Our target was a histidine kinase from Phyllobacteriaceae, possibly a single domain of it.

Target sequence: MKIDLGEVLDPFRRHVIDIKDALAHARYRYDGLDLILEAVSDSKVRGASQEIFAVAGEKMNVVDDMLDELYRQLSDVDRMLEAYASQRE

Starting minibinder sequence: SLRSLLYRIRDRIEQILDELRSLERDARSIKGNRGSDRNADEVRRIYEQVKRVYDEHNEPIFDNSGYLNL

Here is the predicted structure of the unmutated complex.
Amino acid sequence: MKIDLGEVLDPFRRHVIDIKDALAHARYRYDGLDLILEAVSDSKVRGASQEIFAVAGEKMNVVDDMLDELYRQLSDVDRMLEAYASQRE
Amino acid sequence: SLRSLLYRIRDRIEQILDELRSLERDARSIKGNRGSDRNADEVRRIYEQVKRVYDEHNEPIFDNSGYLNL
Repeated sequence: MKIDLGEVLDPFRRHVIDIKDALAHARYRYDGLDLILEAVSDSKVRGASQEIFAVAGEKMNVVDDMLDELYRQLSDVDRMLEAYASQRE
Repeated sequence: SLRSLLYRIRDRIEQILDELRSLERDARSIKGNRGSDRNADEVRRIYEQVKRVYDEHNEPIFDNSGYLNL
């Protein structure tokens, strides 16, 4: 009996949406840290911290893009499975 | 092909896990910042969420050697 990939992968797309929502929440909290960074009086420490924050923001963007691509890939599987099912019926 | 797409999906999830680990490390490296530690904790929770999804779906699709089990 063949595994129903649609049923295995369907919760996966929902998980991707939930993960993107969690990342958006983390993004909002991360953006709020700019105010704390401005309170750092040592300019060398502030500069190094700003660089780390900028890199982290870029990594969050990369993860968000990867999640979008993952969602598209899962949707491509669903379309392929629907096409196979239509051919059989 | 469906086979190629399934391998790419697994690889994408592994890349997401790697990037989240790197992000947690960076947030943790900001010393003396309680908000940055809280952000690191939130990233770790997201990592664990992705890891659970990876583990839950990997077994029905891939064998222990990482090849498709279809």

Every structure and outcome here was computed rather than measured, with each effect judged by comparing predicted interfaces.

## Design 1: S36→E

We began with S36→E, in the binder's second helix. By the model, this design was less likely to bind than the start, which remained our reference. The serine had only grazed target L33 and F53, and with glutamate the binder could not be placed reliably. A charge was plausibly unwelcome beside those hydrophobic side chains.

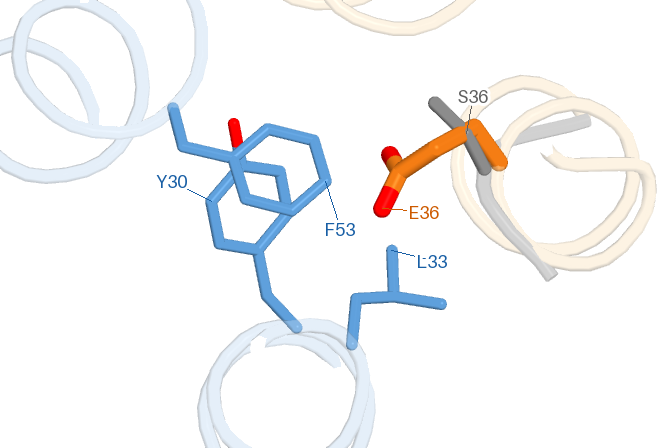
S36→E laid onto the reference pose near target Y30, L33 and F53, with the old side chain gray, the new one orange and target residues blue. Each close-up shows one of several predicted models, with close polar atoms joined by dashes; a bond that most other predictions lack is treated as absent in the text.

## Design 2: I16→Y

Over in the first helix, I16→Y lowered the predicted likelihood of binding and was dropped. The isoleucine had rested against target M66 and L67. The tyrosine design gave no dependable pose, so we could only infer that the ring was too bulky for that space.

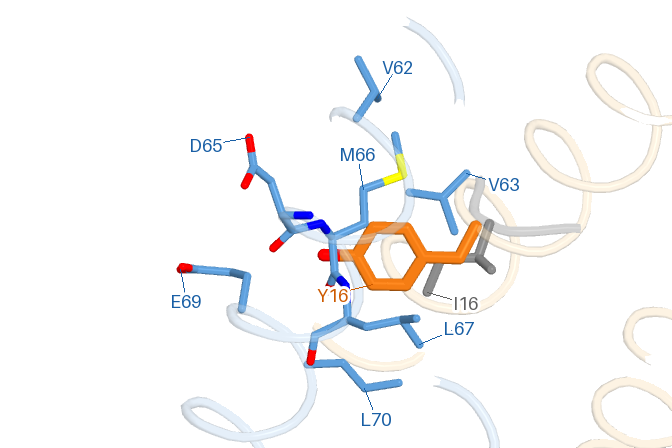
I16→Y overlaid on the reference pose, with target residues including V63, M66, L67 and L70.

## Design 3: V50→I

V50→I added a single carbon in the second helix. The model found this design less likely to bind, and the reference stood. Valine had packed against target I19, whereas isoleucine left the arrangement of the complex uncertain. Perhaps the fit was already too snug for a larger side chain.

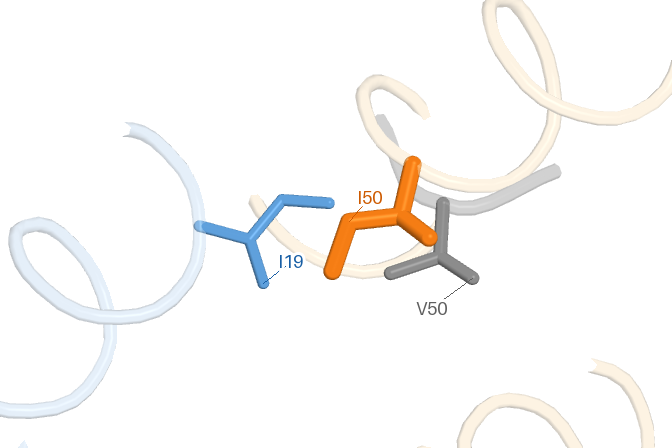
V50→I superimposed on the reference pose beside target I19.

## Design 4: L23→I

Next came L23→I, in the first helix. This design was far more likely to bind, by the model, and became the reference.

Leucine had touched target A56 and M60; isoleucine kept M60 and traded A56 for K59. Elsewhere, binder L5 reached target M80, binder D26 met target I52, and binder N39 formed a hydrogen bond to the backbone of target A26, while binder Q15 lost target M66. Moving the side chain's branch closer to the backbone may have let both helices settle better against the target.

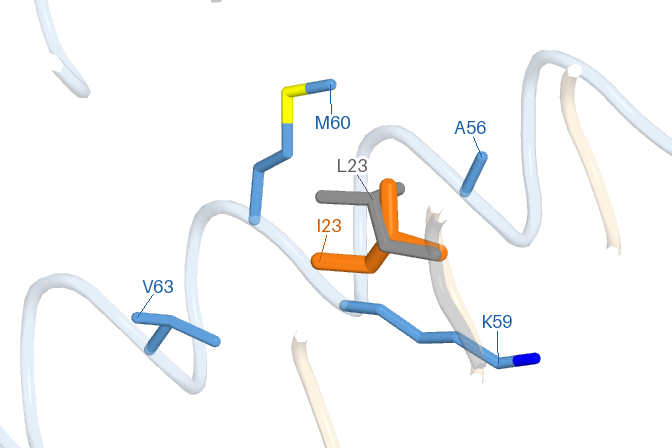
L23→I with target A56, K59, M60 and V63.

## Design 5: L2→I

The same swap near the beginning of the first helix, L2→I, made binding less likely in the model and was not kept. Leucine had bridged target L5, V77 and M80, but isoleucine touched M80 and L81. The binder's own L5 also lost target M80, although binder L70 picked up target L5. Leucine's shape seemed better suited to spanning this hydrophobic patch.

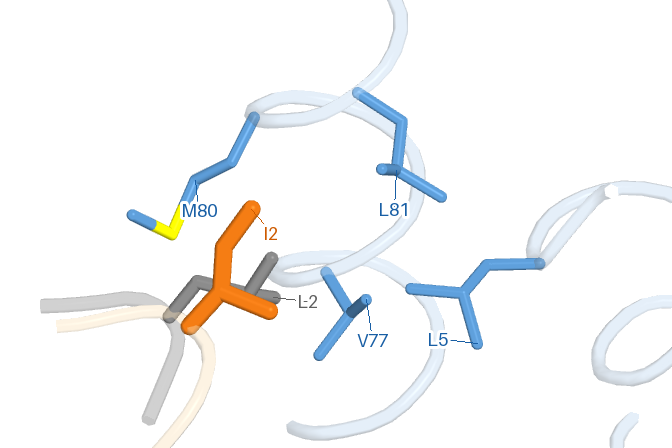
L2→I among target L5, V77, M80 and L81.

## Design 6: H57→Y

With H57→Y, in the second helix, the predicted chance of binding rose, and we had a new reference.

Histidine had made a hydrogen bond to the backbone of target V8 and leaned on P11 and F12. Tyrosine gave up that bond and lay against target L9 and F12. Meanwhile binder E56 gained a hydrogen bond to target H15 and binder L2 reached target Y84, though binder I13 lost target F12. The larger aromatic ring probably suited this nonpolar surface well enough to outweigh the losses.

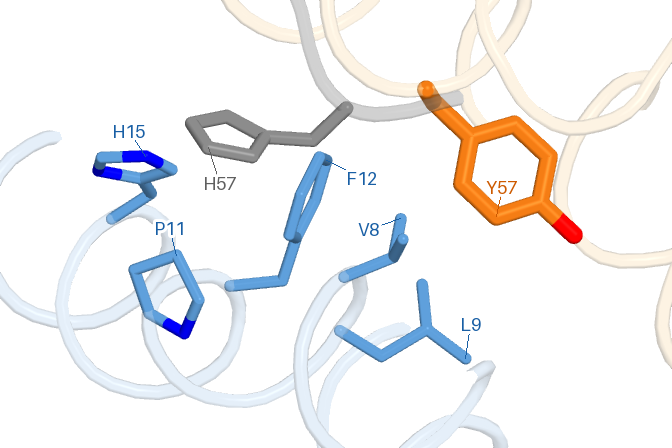
H57→Y with target V8, L9, P11, F12 and H15.

## Design 7: E19→D

E19→D shortened an acidic side chain in the first helix. Binding was about as likely as before, by the model, so the reference stayed. Glutamate had lain along target K59, V63 and M66, and aspartate retained V63 and M66. Binder L2 also lost target Y84, and binder L20 lost target V63. Apparently the interface could absorb those losses.

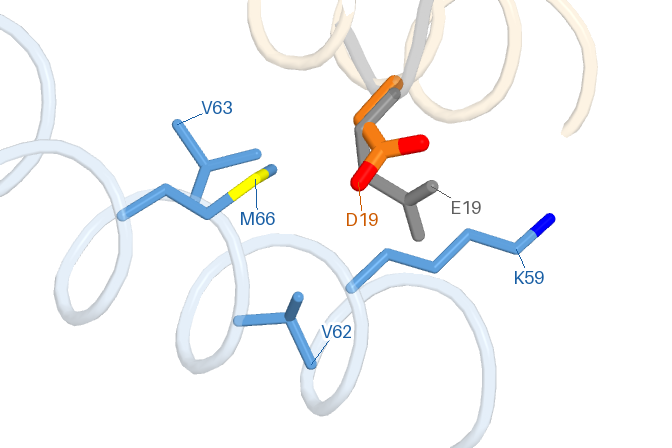
E19→D facing target K59, V62, V63 and M66.

## Design 8: R8→S

Also in the first helix, R8→S left the modelled likelihood of binding essentially unchanged and was not carried forward. Arginine had just brushed target Q73, and serine made a hydrogen bond to it. Why would that bring no gain? One possibility was that it merely replaced bonds both groups could make with water.

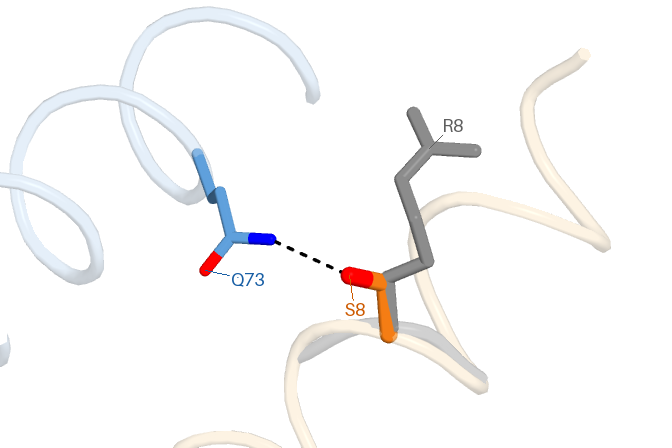
R8→S beside target Q73.

## Design 9: S36→L

S36→L brought us back to the second helix. The model rated this design more likely to bind, and it took over as the reference.

Where serine had scarcely reached target L33, leucine nestled against Y30, L33 and F53. Binder D26 added a contact with target A56, and binder I30 with target S49. Recall that glutamate had fared worse than serine here. Together, these designs suggested that the patch rewarded extra size when it was hydrophobic.

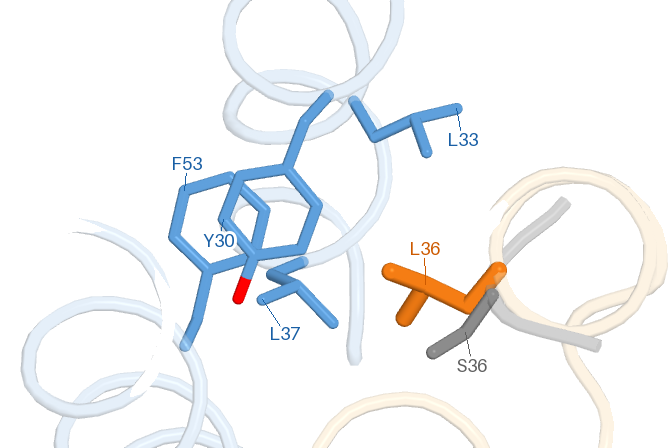
S36→L with target Y30, L33, L37 and F53.

## Design 10: V43→F

Further along that helix, V43→F was neither more nor less likely to bind, by the model, and we kept valine. It had made only glancing contact with target M60, while phenylalanine packed against target L23, A26 and M60. Binder N39 gained target L33, but binder I46 lost target L23 and binder L20 lost target V63. The ring may have won its contacts at its neighbours' expense.

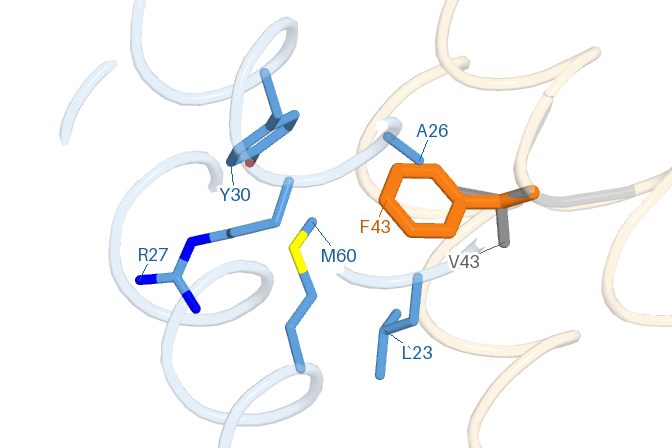
V43→F with target L23, A26, R27, Y30 and M60.

## Design 11: E19→Y

E19→Y put an aromatic ring into the first helix. The predicted chance of binding held steady, and the reference did not change. Tyrosine preserved glutamate's contacts with target K59, V63 and M66 and added V62. Taken with the aspartate design, this suggested that neither exact length nor negative charge was essential here.

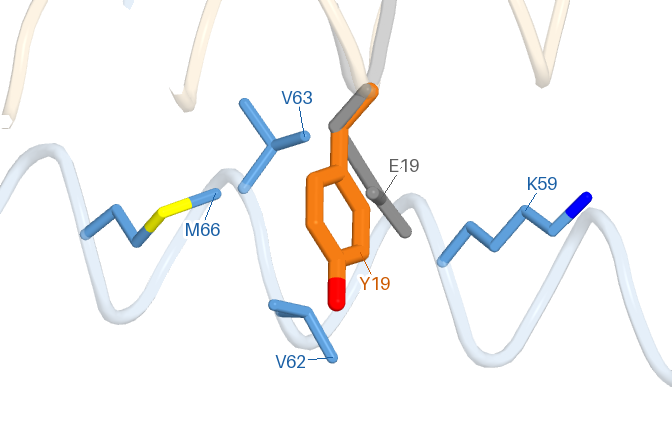
E19→Y alongside target K59, V62, V63 and M66.

## Design 12: D26→R

D26→R reversed a charge late in the first helix. According to the model, the design was less likely to bind, so aspartate stayed.

Aspartate had formed a salt bridge with target K59 and touched I52 and A56. Arginine lay against target V55 and K59, bringing positive charges together. Among other shifts, binder E19 took up a salt bridge with target K59, while binder I30 lost target F53 and binder L36 traded target L33 for S49 and I52. Replacing attraction with repulsion was the likeliest cause, though the altered packing could have contributed.

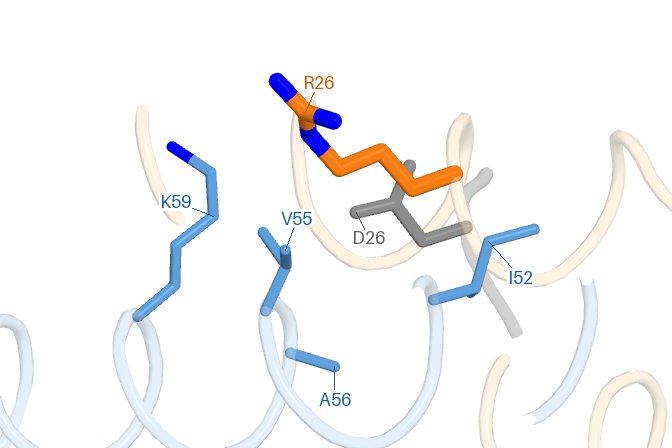
D26→R with target I52, V55, A56 and K59.

## Design 13: Q49→L

In the second helix, Q49→L made no real difference to the predicted likelihood of binding and was set aside. Glutamine and leucine both rested on target I19. With no new partner in reach, a greasier side chain seemed to have little to add.

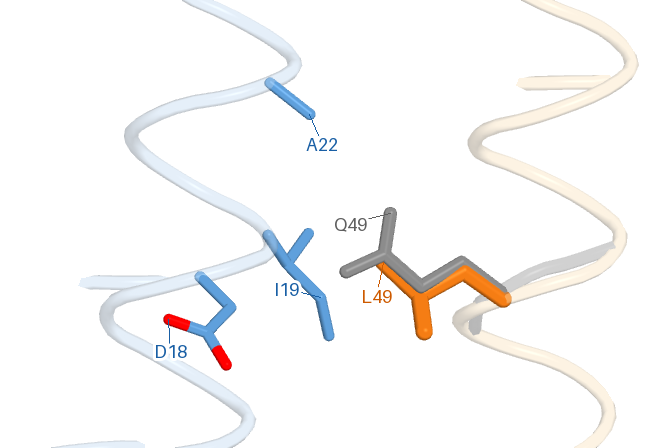
Q49→L near target D18, I19 and A22.

## Design 14: L5→H

Then came L5→H, in the binder's first helix. The model judged it about as likely to bind as the reference, which we retained. Leucine had touched target Q73, D76, V77 and M80, and histidine held on to V77 and M80. Keeping the hydrophobic partners may have been enough.

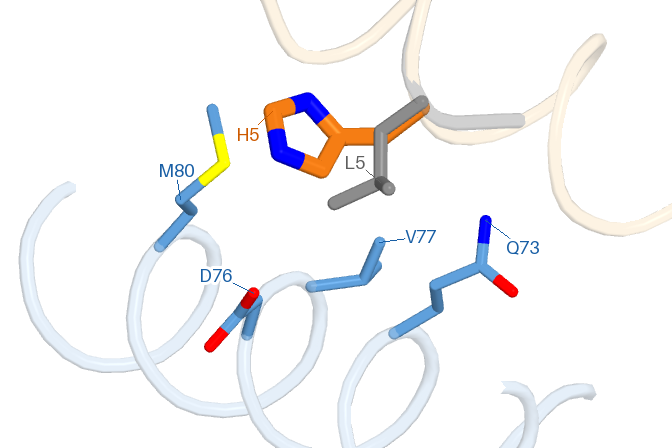
Binder L5→H with target Q73, D76, V77 and M80.

## Design 15: E19→P

After E19→P, within the first helix, the modelled chance of binding fell, and the mutation was discarded. Of glutamate's target partners, K59, V63 and M66, proline kept only V63. Binder D26 lost target A56, binder I30 lost target F53, and the hydrogen bond to target A26's backbone passed from binder N39 to E42.

Since aspartate and tyrosine had been tolerated, the backbone was the natural suspect. Proline lacks the amide hydrogen that a helix relies on, and it may have distorted this one.

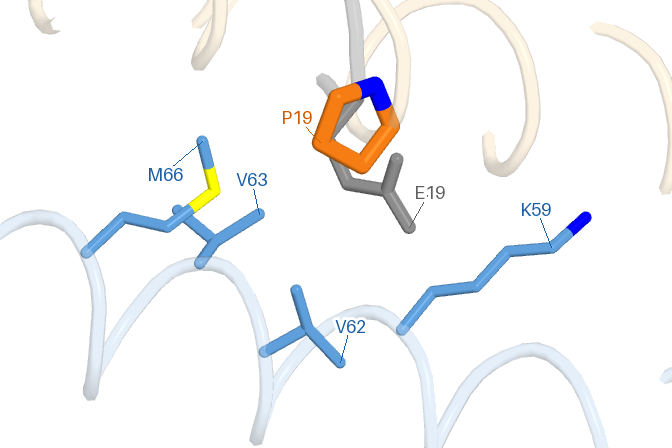
E19→P opposite target K59, V62, V63 and M66.

## Design 16: I30→S

I30→S changed the loop between the binder's helices. It left the design less likely to bind, by the model, and was not adopted. Isoleucine had covered target S49, I52 and F53, whereas serine hardly reached I52. Binder D26 also lost target I52 and A56, and binder L36 lost target Y30, although binder E42 gained a hydrogen bond to target H25. The isoleucine appeared to anchor the packing around the loop.

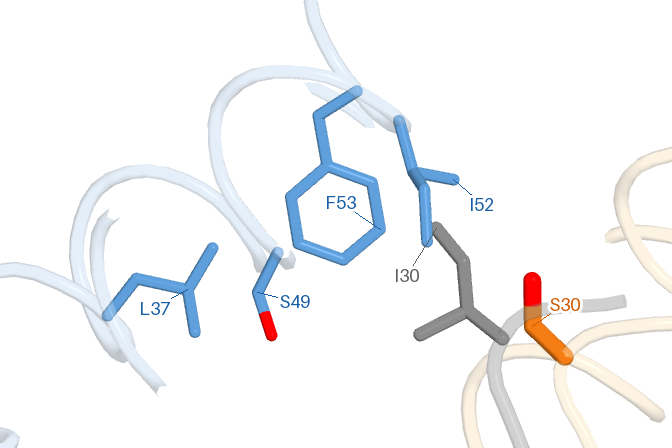
I30→S with target L37, S49, I52 and F53.

## What the predictions favored

The best overall was design 9, carrying L23→I, H57→Y and S36→L. By the model, it was far more likely to bind than the start, and its interface was predicted with confidence.

Final sequence: SLRSLLYRIRDRIEQILDELRSIERDARSIKGNRGLDRNADEVRRIYEQVKRVYDEYNEPIFDNSGYLNL

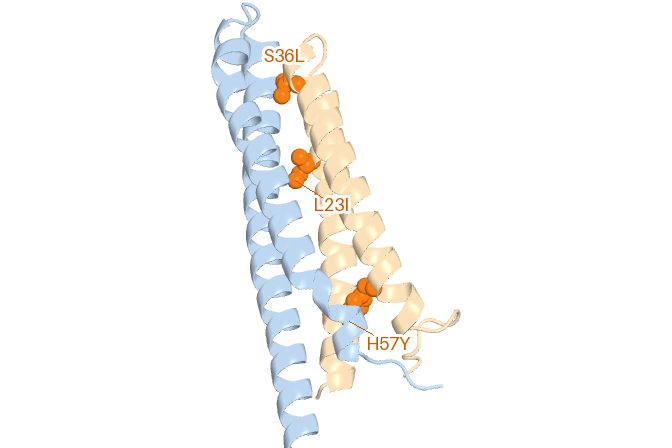
The whole final complex, with the target pale blue, the binder pale orange and the side chains from L23→I, S36→L and H57→Y as orange spheres.

So what did this target want? The predictions favored closely fitted hydrophobic side chains along both binder helices. Isoleucine at 23, against target K59 and M60, brought the largest gain. Tyrosine at 57 suited target L9 and F12, and leucine at 36 suited target Y30, L33 and F53. Binder L2, I16, I30 and V50 each outperformed the replacement tried, as did the acidic D26 opposite target K59.

Binder positions 5, 8, 19, 43 and 49 allowed some variation, and extra contacts there brought no predicted benefit. The changes to avoid, by the model, were added bulk at 16 or 50, isoleucine at 2, a small polar residue at 30, proline at 19, a negative charge at 36 and a positive charge at 26.